An aspartate on the face of a helix, flanked by a phenylalanine and a glutamine, sets a negative charge at the centre of this binding site. It belongs to the uncharacterized 12.7 kDa protein in the trpE 5' region of Spirochaeta aurantia, here the target of a 126-residue nanobody. All structures and binding outcomes below are computed, not measured.

Target sequence: MATDASYAAFVVDQAGPRLRVRVGRMFGEYALYVDEKVVGFLCDNRTLLKPTDAGREFFENPEIGHPYPGAKDYWVADDVVEEAPRFQDLLRVTAAALPAPKPRKAKTKTPGAQP

Starting nanobody: QVQLVETGGGLVQPGGSLRLSCTASGFTLSDFSSRWVRQAPGKGLEWLSGIYTYGGIITYADSVKGRFTISRDNAKNTLYLQMNSLQPDDTAVYFCAALLVDDDRPTGEVKIYDYWGQGTQVTVSS

This is the structural model for those sequences.
């Protein structure tokens, strides 16, 4: 199964206006980024978030999901997504608990700078 | 030219009601996930409510649930926010916004179109 672009739009909007959120396409699914950190995946129109100690308090008994066969355990966060302020707080604490992303080169229009 | 224009703001007494309108031009609003966001004086942006192409879902922040109602009139290309039981804490600039995720499957490129209006002031004061 795959994830609809309209579902991804729903999730990005529920993440609210304060966080720097984006999605990247991945084999019919999406990676979900906050502050350029991968915080989870959107798979089968479901939201799967990386488990962190700080994020655990947002769940009573989290359902476990896997974005692909052999993946580590992720928390299914669909109920949290529907409560936007709670989802926004969950994303914030999750991103804060994850290591900083690798630096990225600018891909576009660096005026006169690089080959 | 893409534009969102909010109207309907103003001064209202506590307990009163207002209906905000947001008219889109240059694109079809119903193709987008649409939402209302506000910014109170000295505060950050607060997401309030959204109406989505996915599943026809409508969501509300707990702070406005039961008092505010989002709706859309596709024939008029217009998003609405009915606000009832207004209190001084609801004083803010109210923005409408429209979001679309567009992916180009051949290239794998994902674009997010996120259009915002300029906002309309709502003041709740005795």
């Amino acid at each position: 199964m795959a994830t609809d672009a309209s579902y991804a739009a729903f999730v990005v909007d529920q993440a609210g206006p304060r966080l720097r959120v984006r999605v990247g396409r991945m084999f019919g699914e999406y990676a979900l980024y906050v502050d350029e950190k991968v915080v989870g995946f959107l798979c089968d129109n479901r939201t799967l978030l990386k488990p962190t100690d700080a994020g655990r308090e947002f769940f009573e008994n989290p359902e476990i999901g896997h974005p692909y066969p052999g993946a580590k355990d992720y928390w299914v966060a669909d109920d949290v997504v529907e409560e936007a302020p709670r989802f926004q707080d969950l994303l914030r604490v999750t991103a804060a608990a994850l290591p900083a992303p690798k630096p990225r080169k600018a891909k576009t229009k660096t005026p006169g700078a690089q080959p | 030219q893409v534009q969102l224009v909010e109207t309907g703001g103003g001064l209202v007494q506590p307990g009163g009601s207002l209906r905000l309108s947001c008219t889109a031009s240059g694109f079809t609003l119903s193709d987008f996930s649409s939402r209302w966001v506000r910014q109170a004086p000295g505060k950050g942006l607060e997401w309030l409510s959204g109406i989505y192409t996915y599943g026809g879902i409508i969501t509300y922040a707990d702070s406005v649930k039961g008092r505010f109602t989002i709706s859309r009139d596709n024939a008029k290309n217009t998003l609405y926010l009915q606000m009832n039981s207004l209190q001084p804490d609801d004083t803010a600039v109210y923005f409408c916004a429209a979001l679309l995720v567009d992916d180009d499957r051949p290239t794998g490129e994902v674009k997010i179109y996120d259009y915002w209006g300029q906002g309309t002031q709502v003041t709740v004061s005795s």

In the starting model this aspartate, Asp13, forms a salt bridge with the binder's Arg35 and hydrogen bonds with its Trp47 and Tyr52. CDR2 covers target Phe10, while CDR3 reaches the strands bearing Arg25 and Tyr30. Each variant is made from the baseline, the best design so far.

## Variant 1: R35Y/Y54L

Mutating CDR1 and CDR2 with R35Y/Y54L is predicted to weaken binding greatly. No reliable pose emerges. The pair removes both the charge facing target Asp13 and a ring lying against Ser6, Tyr7, Phe10 and Asn45, so either loss could be responsible.

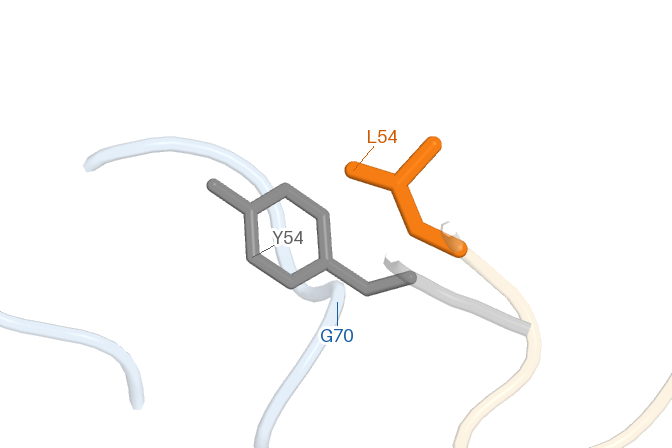
Y54L near target Gly70, with the old binder overlaid on the new pose, the old side chain gray, the new orange and the target blue. These views use one predicted model apiece and draw its polar contacts as dashes; the discussion ignores those that don't recur across predictions.

## Variant 2: Y52E/T53N

Y52E/T53N, in CDR2, probably ranks lower. The binder docks differently: Glu52 meets target Pro69 instead of Phe10, Asp13 and Gln14, and Asn53 lacks even threonine's glancing contact with Ser6. A carboxylate beside Asp13 would plausibly be repelled.

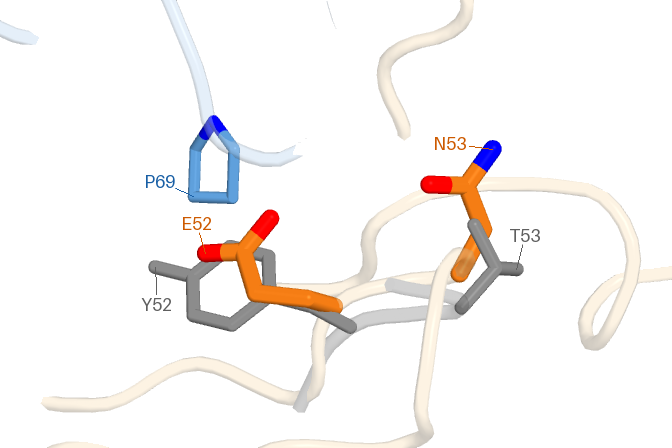
Y52E/T53N and target Pro69, with the old binder overlaid on the new pose.

## Variant 3: D31I/I57R

With D31I/I57R, computed binding goes down slightly. In CDR2, Arg57 keeps isoleucine's contact with target Phe10 and adds a salt bridge to Glu82, while CDR1 position 31 has no lasting contact in either form. These contacts do not explain the decline.

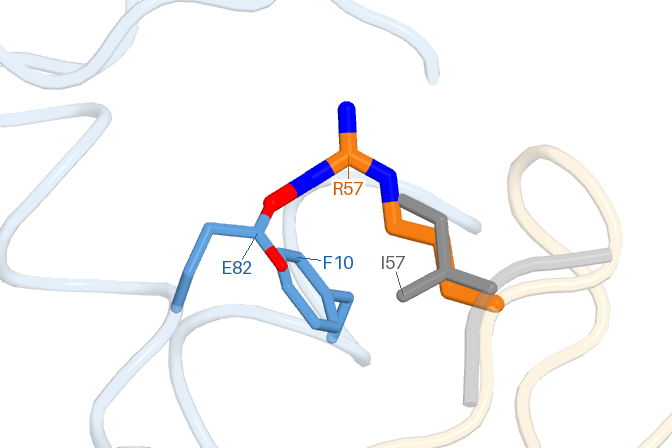
I57R with target Phe10 and Glu82.

## Variant 4: Y54L/T59L

The CDR2 pair Y54L/T59L comes out far behind in the prediction, with no dependable placement. Leucine lacks both the broad face of Tyr54 and the hydroxyl with which Thr59 can hydrogen-bond to target Gln14. Y54L recurs from variant 1 but is never tested alone.

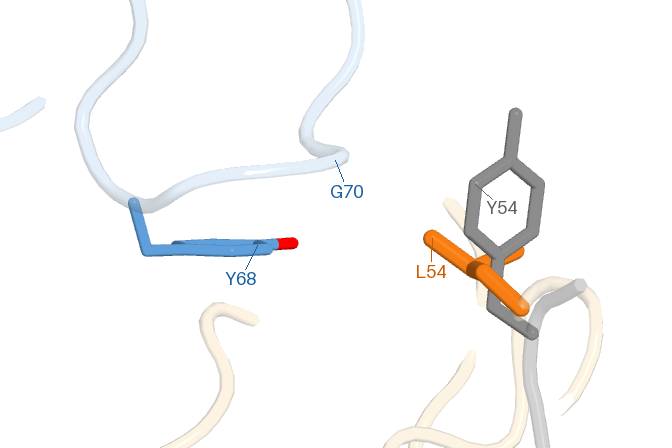
Y54L with target Tyr68 and Gly70, the old binder superposed on the new pose.

## Variant 5: I57R

Alone, I57R ranks far lower. Ile57 rests on target Phe10, whereas the arginine version finds no convincing pose. Variant 3 differs only by D31I, away from the interface, so contacts cannot account for its much milder result.

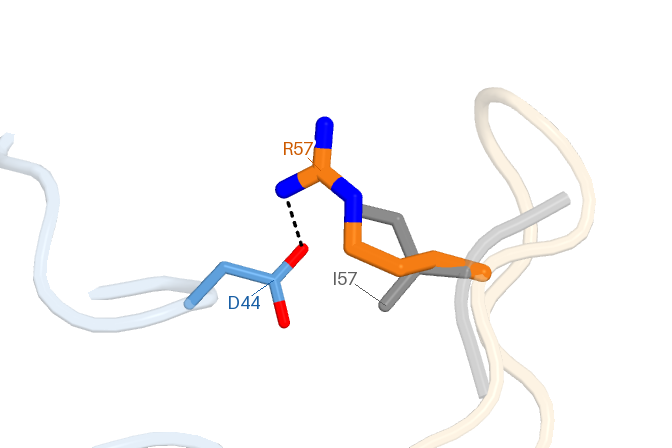
I57R and target Asp44, with the old binder overlaid on the new pose.

## Variant 6: V110F

Computed binding goes down sharply with V110F in CDR3. Phenylalanine still touches target Arg25 and Tyr30, trading Gly24 for Ala5 and Val23, and binder Leu99 and Asp103 gain contacts. However, Trp47 loses its hydrogen bond to target Asp13, and Tyr54 and Thr59 stop packing against Asn45 and Gln14, respectively. The larger ring may lever the binder out of position.

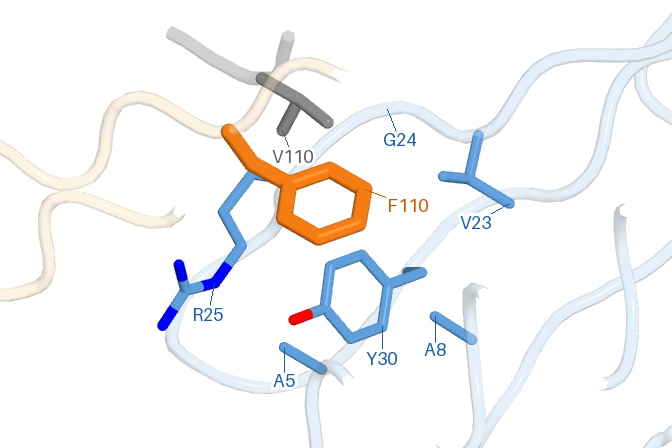
V110F among target Ala5, Ala8, Val23, Gly24, Arg25 and Tyr30.

## Variant 7: Y52V

Y52V is predicted to weaken binding severely and leaves the pose unresolved. Valine cannot supply tyrosine's hydrogen bonds to target Asp13 and Gln14, and is probably too short to cover Phe10.

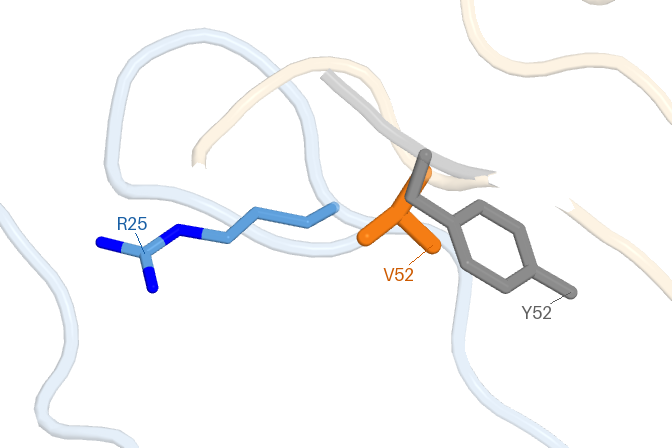
Y52V and target Arg25, the old binder superposed on the new pose.

## Variant 8: Y54E/T59L

Y54E/T59L ranks far lower, without a trustworthy pose. A charge replaces the ring beside target Phe10, and the hydroxyl facing Gln14 disappears. Because variant 4 shares T59L, the two positions' effects remain entangled.

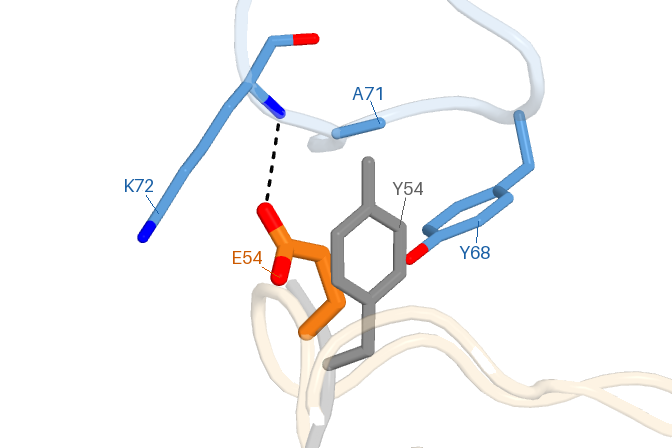
Y54E with target Tyr68, Ala71 and Lys72, the old binder overlaid on the new pose.

## Variant 9: Y52H

Y52H is predicted to strengthen binding greatly and replaces the starting design as the baseline. Histidine still lies against target Phe10 and Asp13 and hydrogen-bonds to Gln14, although the bond to Asp13 is absent here. Binder Ser33 now reaches target Ala9. Unlike glutamate or valine, histidine preserves a polar aromatic ring, and its smaller size may let the helix settle closer.

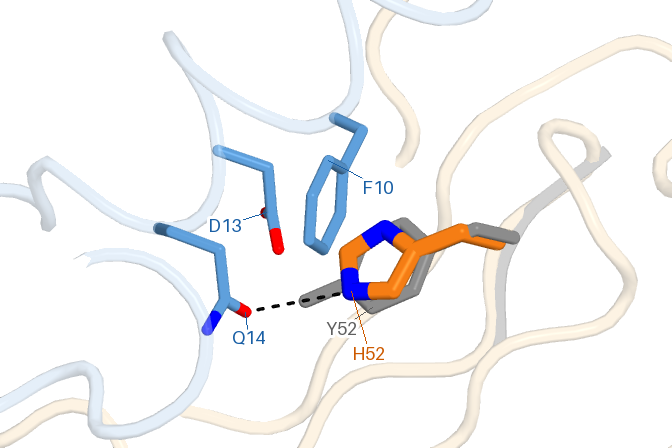
Y52H with target Phe10, Asp13 and Gln14.

## Variant 10: T53Y/D103V

T53Y/D103V falls far behind the new baseline in the prediction and yields no reliable complex. Thr53 in CDR2 sits against target Ser6, where tyrosine may be too bulky. In CDR3, valine cannot reproduce Asp103's hydrogen bond to target Tyr30. Either mutation could be at fault.

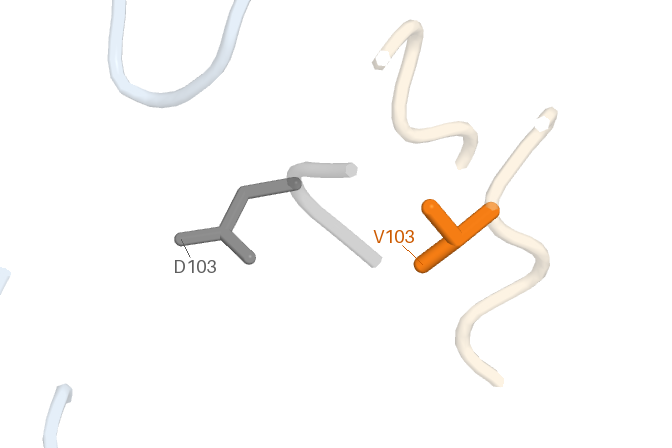
D103V, with the old binder overlaid on the new pose and no target residue near enough to draw.

## Variant 11: D103F/I112Y

Computed binding goes down with the CDR3 pair D103F/I112Y. Tyr112 retains contact with target Arg22 and adds a hydrogen bond to the Val23 backbone, but Phe103 leans on Arg25 and gives up the bond to Tyr30. Binder Ser33 also leaves Ala9, and Trp47 and Ala61 leave Pro85. These losses apparently outweigh the local gain.

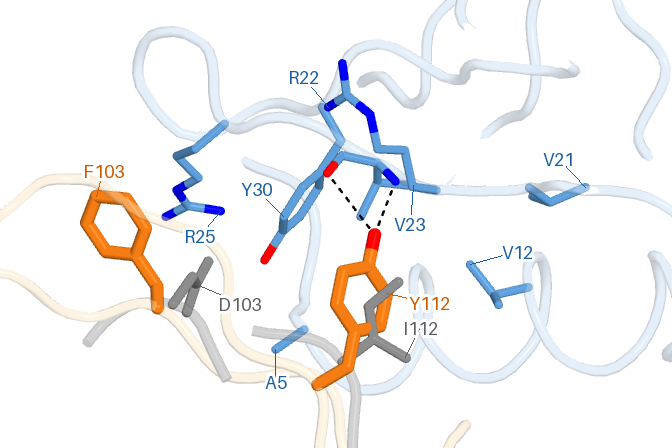
D103F/I112Y with target residues including Arg22, Val23, Arg25 and Tyr30.

## Variant 12: D114V

D114V, at the base of CDR3, ranks far lower and gives no settled pose. Asp114 has no persistent target contact, so the interface offers no explanation. It might support the loop's shape.

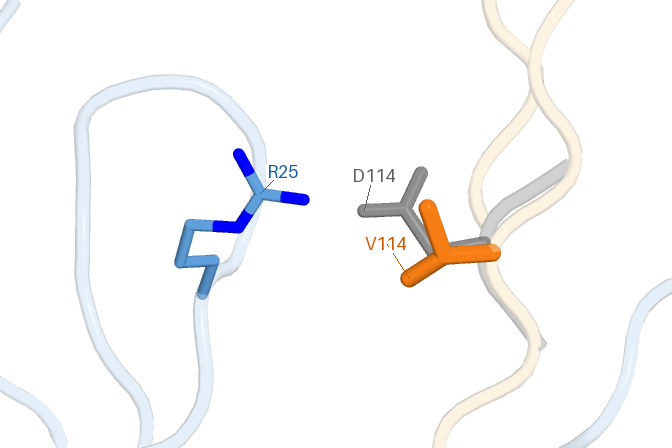
D114V and target Arg25, the old binder superposed on the new pose.

## Variant 13: I57K/E109K

I57K/E109K comes out slightly ahead in the prediction, and both mutations join the baseline. Lys57 lies against target Phe10 and forms a salt bridge with Glu82, while CDR3 position 109 stays out of regular contact. Lysine's hydrocarbon stem and charged tip suit these partners. Yet arginine makes the same bridge in variant 3 without a gain, so E109K or the His52 background may matter too.

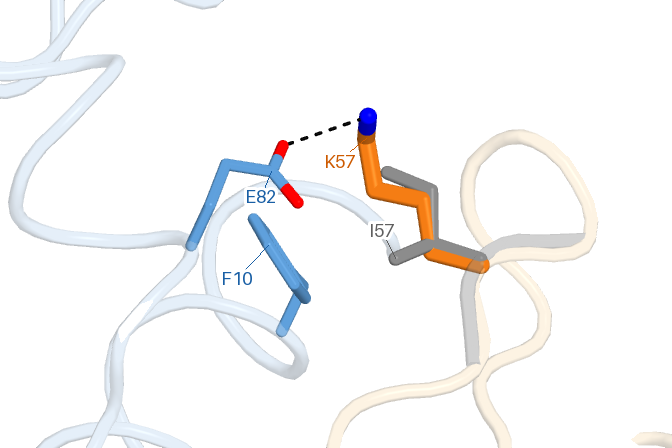
I57K with target Phe10 and Glu82.

## Variant 14: S33A/Y113I

With S33A/Y113I, computed binding goes up, and both mutations are kept. Ala33 in CDR1 touches target Ala9 as serine does, and CDR3 position 113 has no stable contact before or after. Elsewhere, His52 gains a hydrogen bond to target Asp13, and Val101 and Val110 reach Val23. Alanine may better match its nonpolar neighbour, or Ile113 may adjust CDR3; their shares cannot be separated.

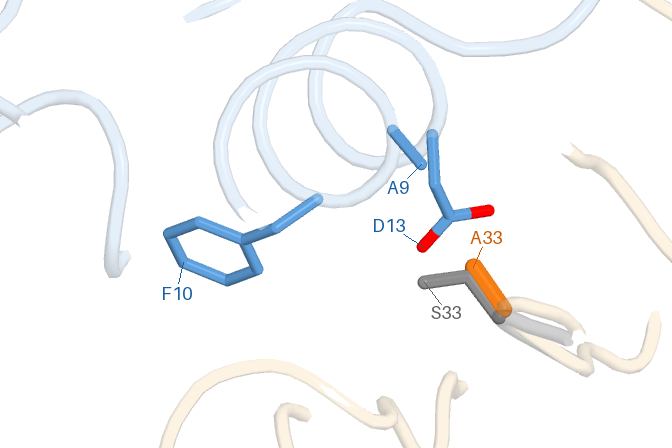
S33A with target Ala9, Phe10 and Asp13.

## The resulting interface

The best design, S33A/Y52H/I57K/E109K/Y113I, ranks far higher than the start, and its interface is predicted with confidence.

Final sequence: QVQLVETGGGLVQPGGSLRLSCTASGFTLSDFASRWVRQAPGKGLEWLSGIHTYGGKITYADSVKGRFTISRDNAKNTLYLQMNSLQPDDTAVYFCAALLVDDDRPTGKVKIIDYWGQGTQVTVSS

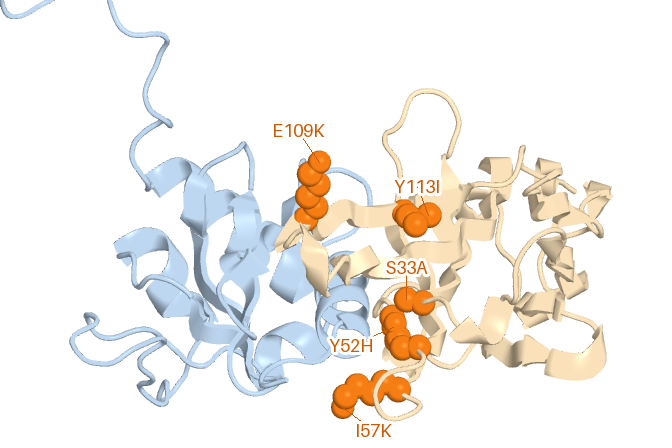
The final complex, with the target pale blue, the binder pale orange and the mutated side chains as orange spheres.

The predictions favor a binder that surrounds target Asp13 with a positive charge and hydrogen-bond donors: Arg35, Trp47 and a compact polar ring at 52, where histidine is the only mutation to give a gain in isolation. Around target Phe10, they favor keeping aromatic Tyr54 and accommodate Lys57 reaching toward Glu82, while Thr59 supplies a polar partner for Gln14. Modest nonpolar side chains at binder positions 33, 99, 101 and 110 cover target Ala9, Val12 and Val23, and acidic Asp103 pairs with Arg25 and Tyr30.

They disfavor valine and probably an acid at 52, arginine at 57, a bulky ring at 110 and valine in place of Asp114. Replacing Arg35, Thr53, Tyr54, Thr59 or Asp103 also looks risky, although that evidence comes only from paired mutations.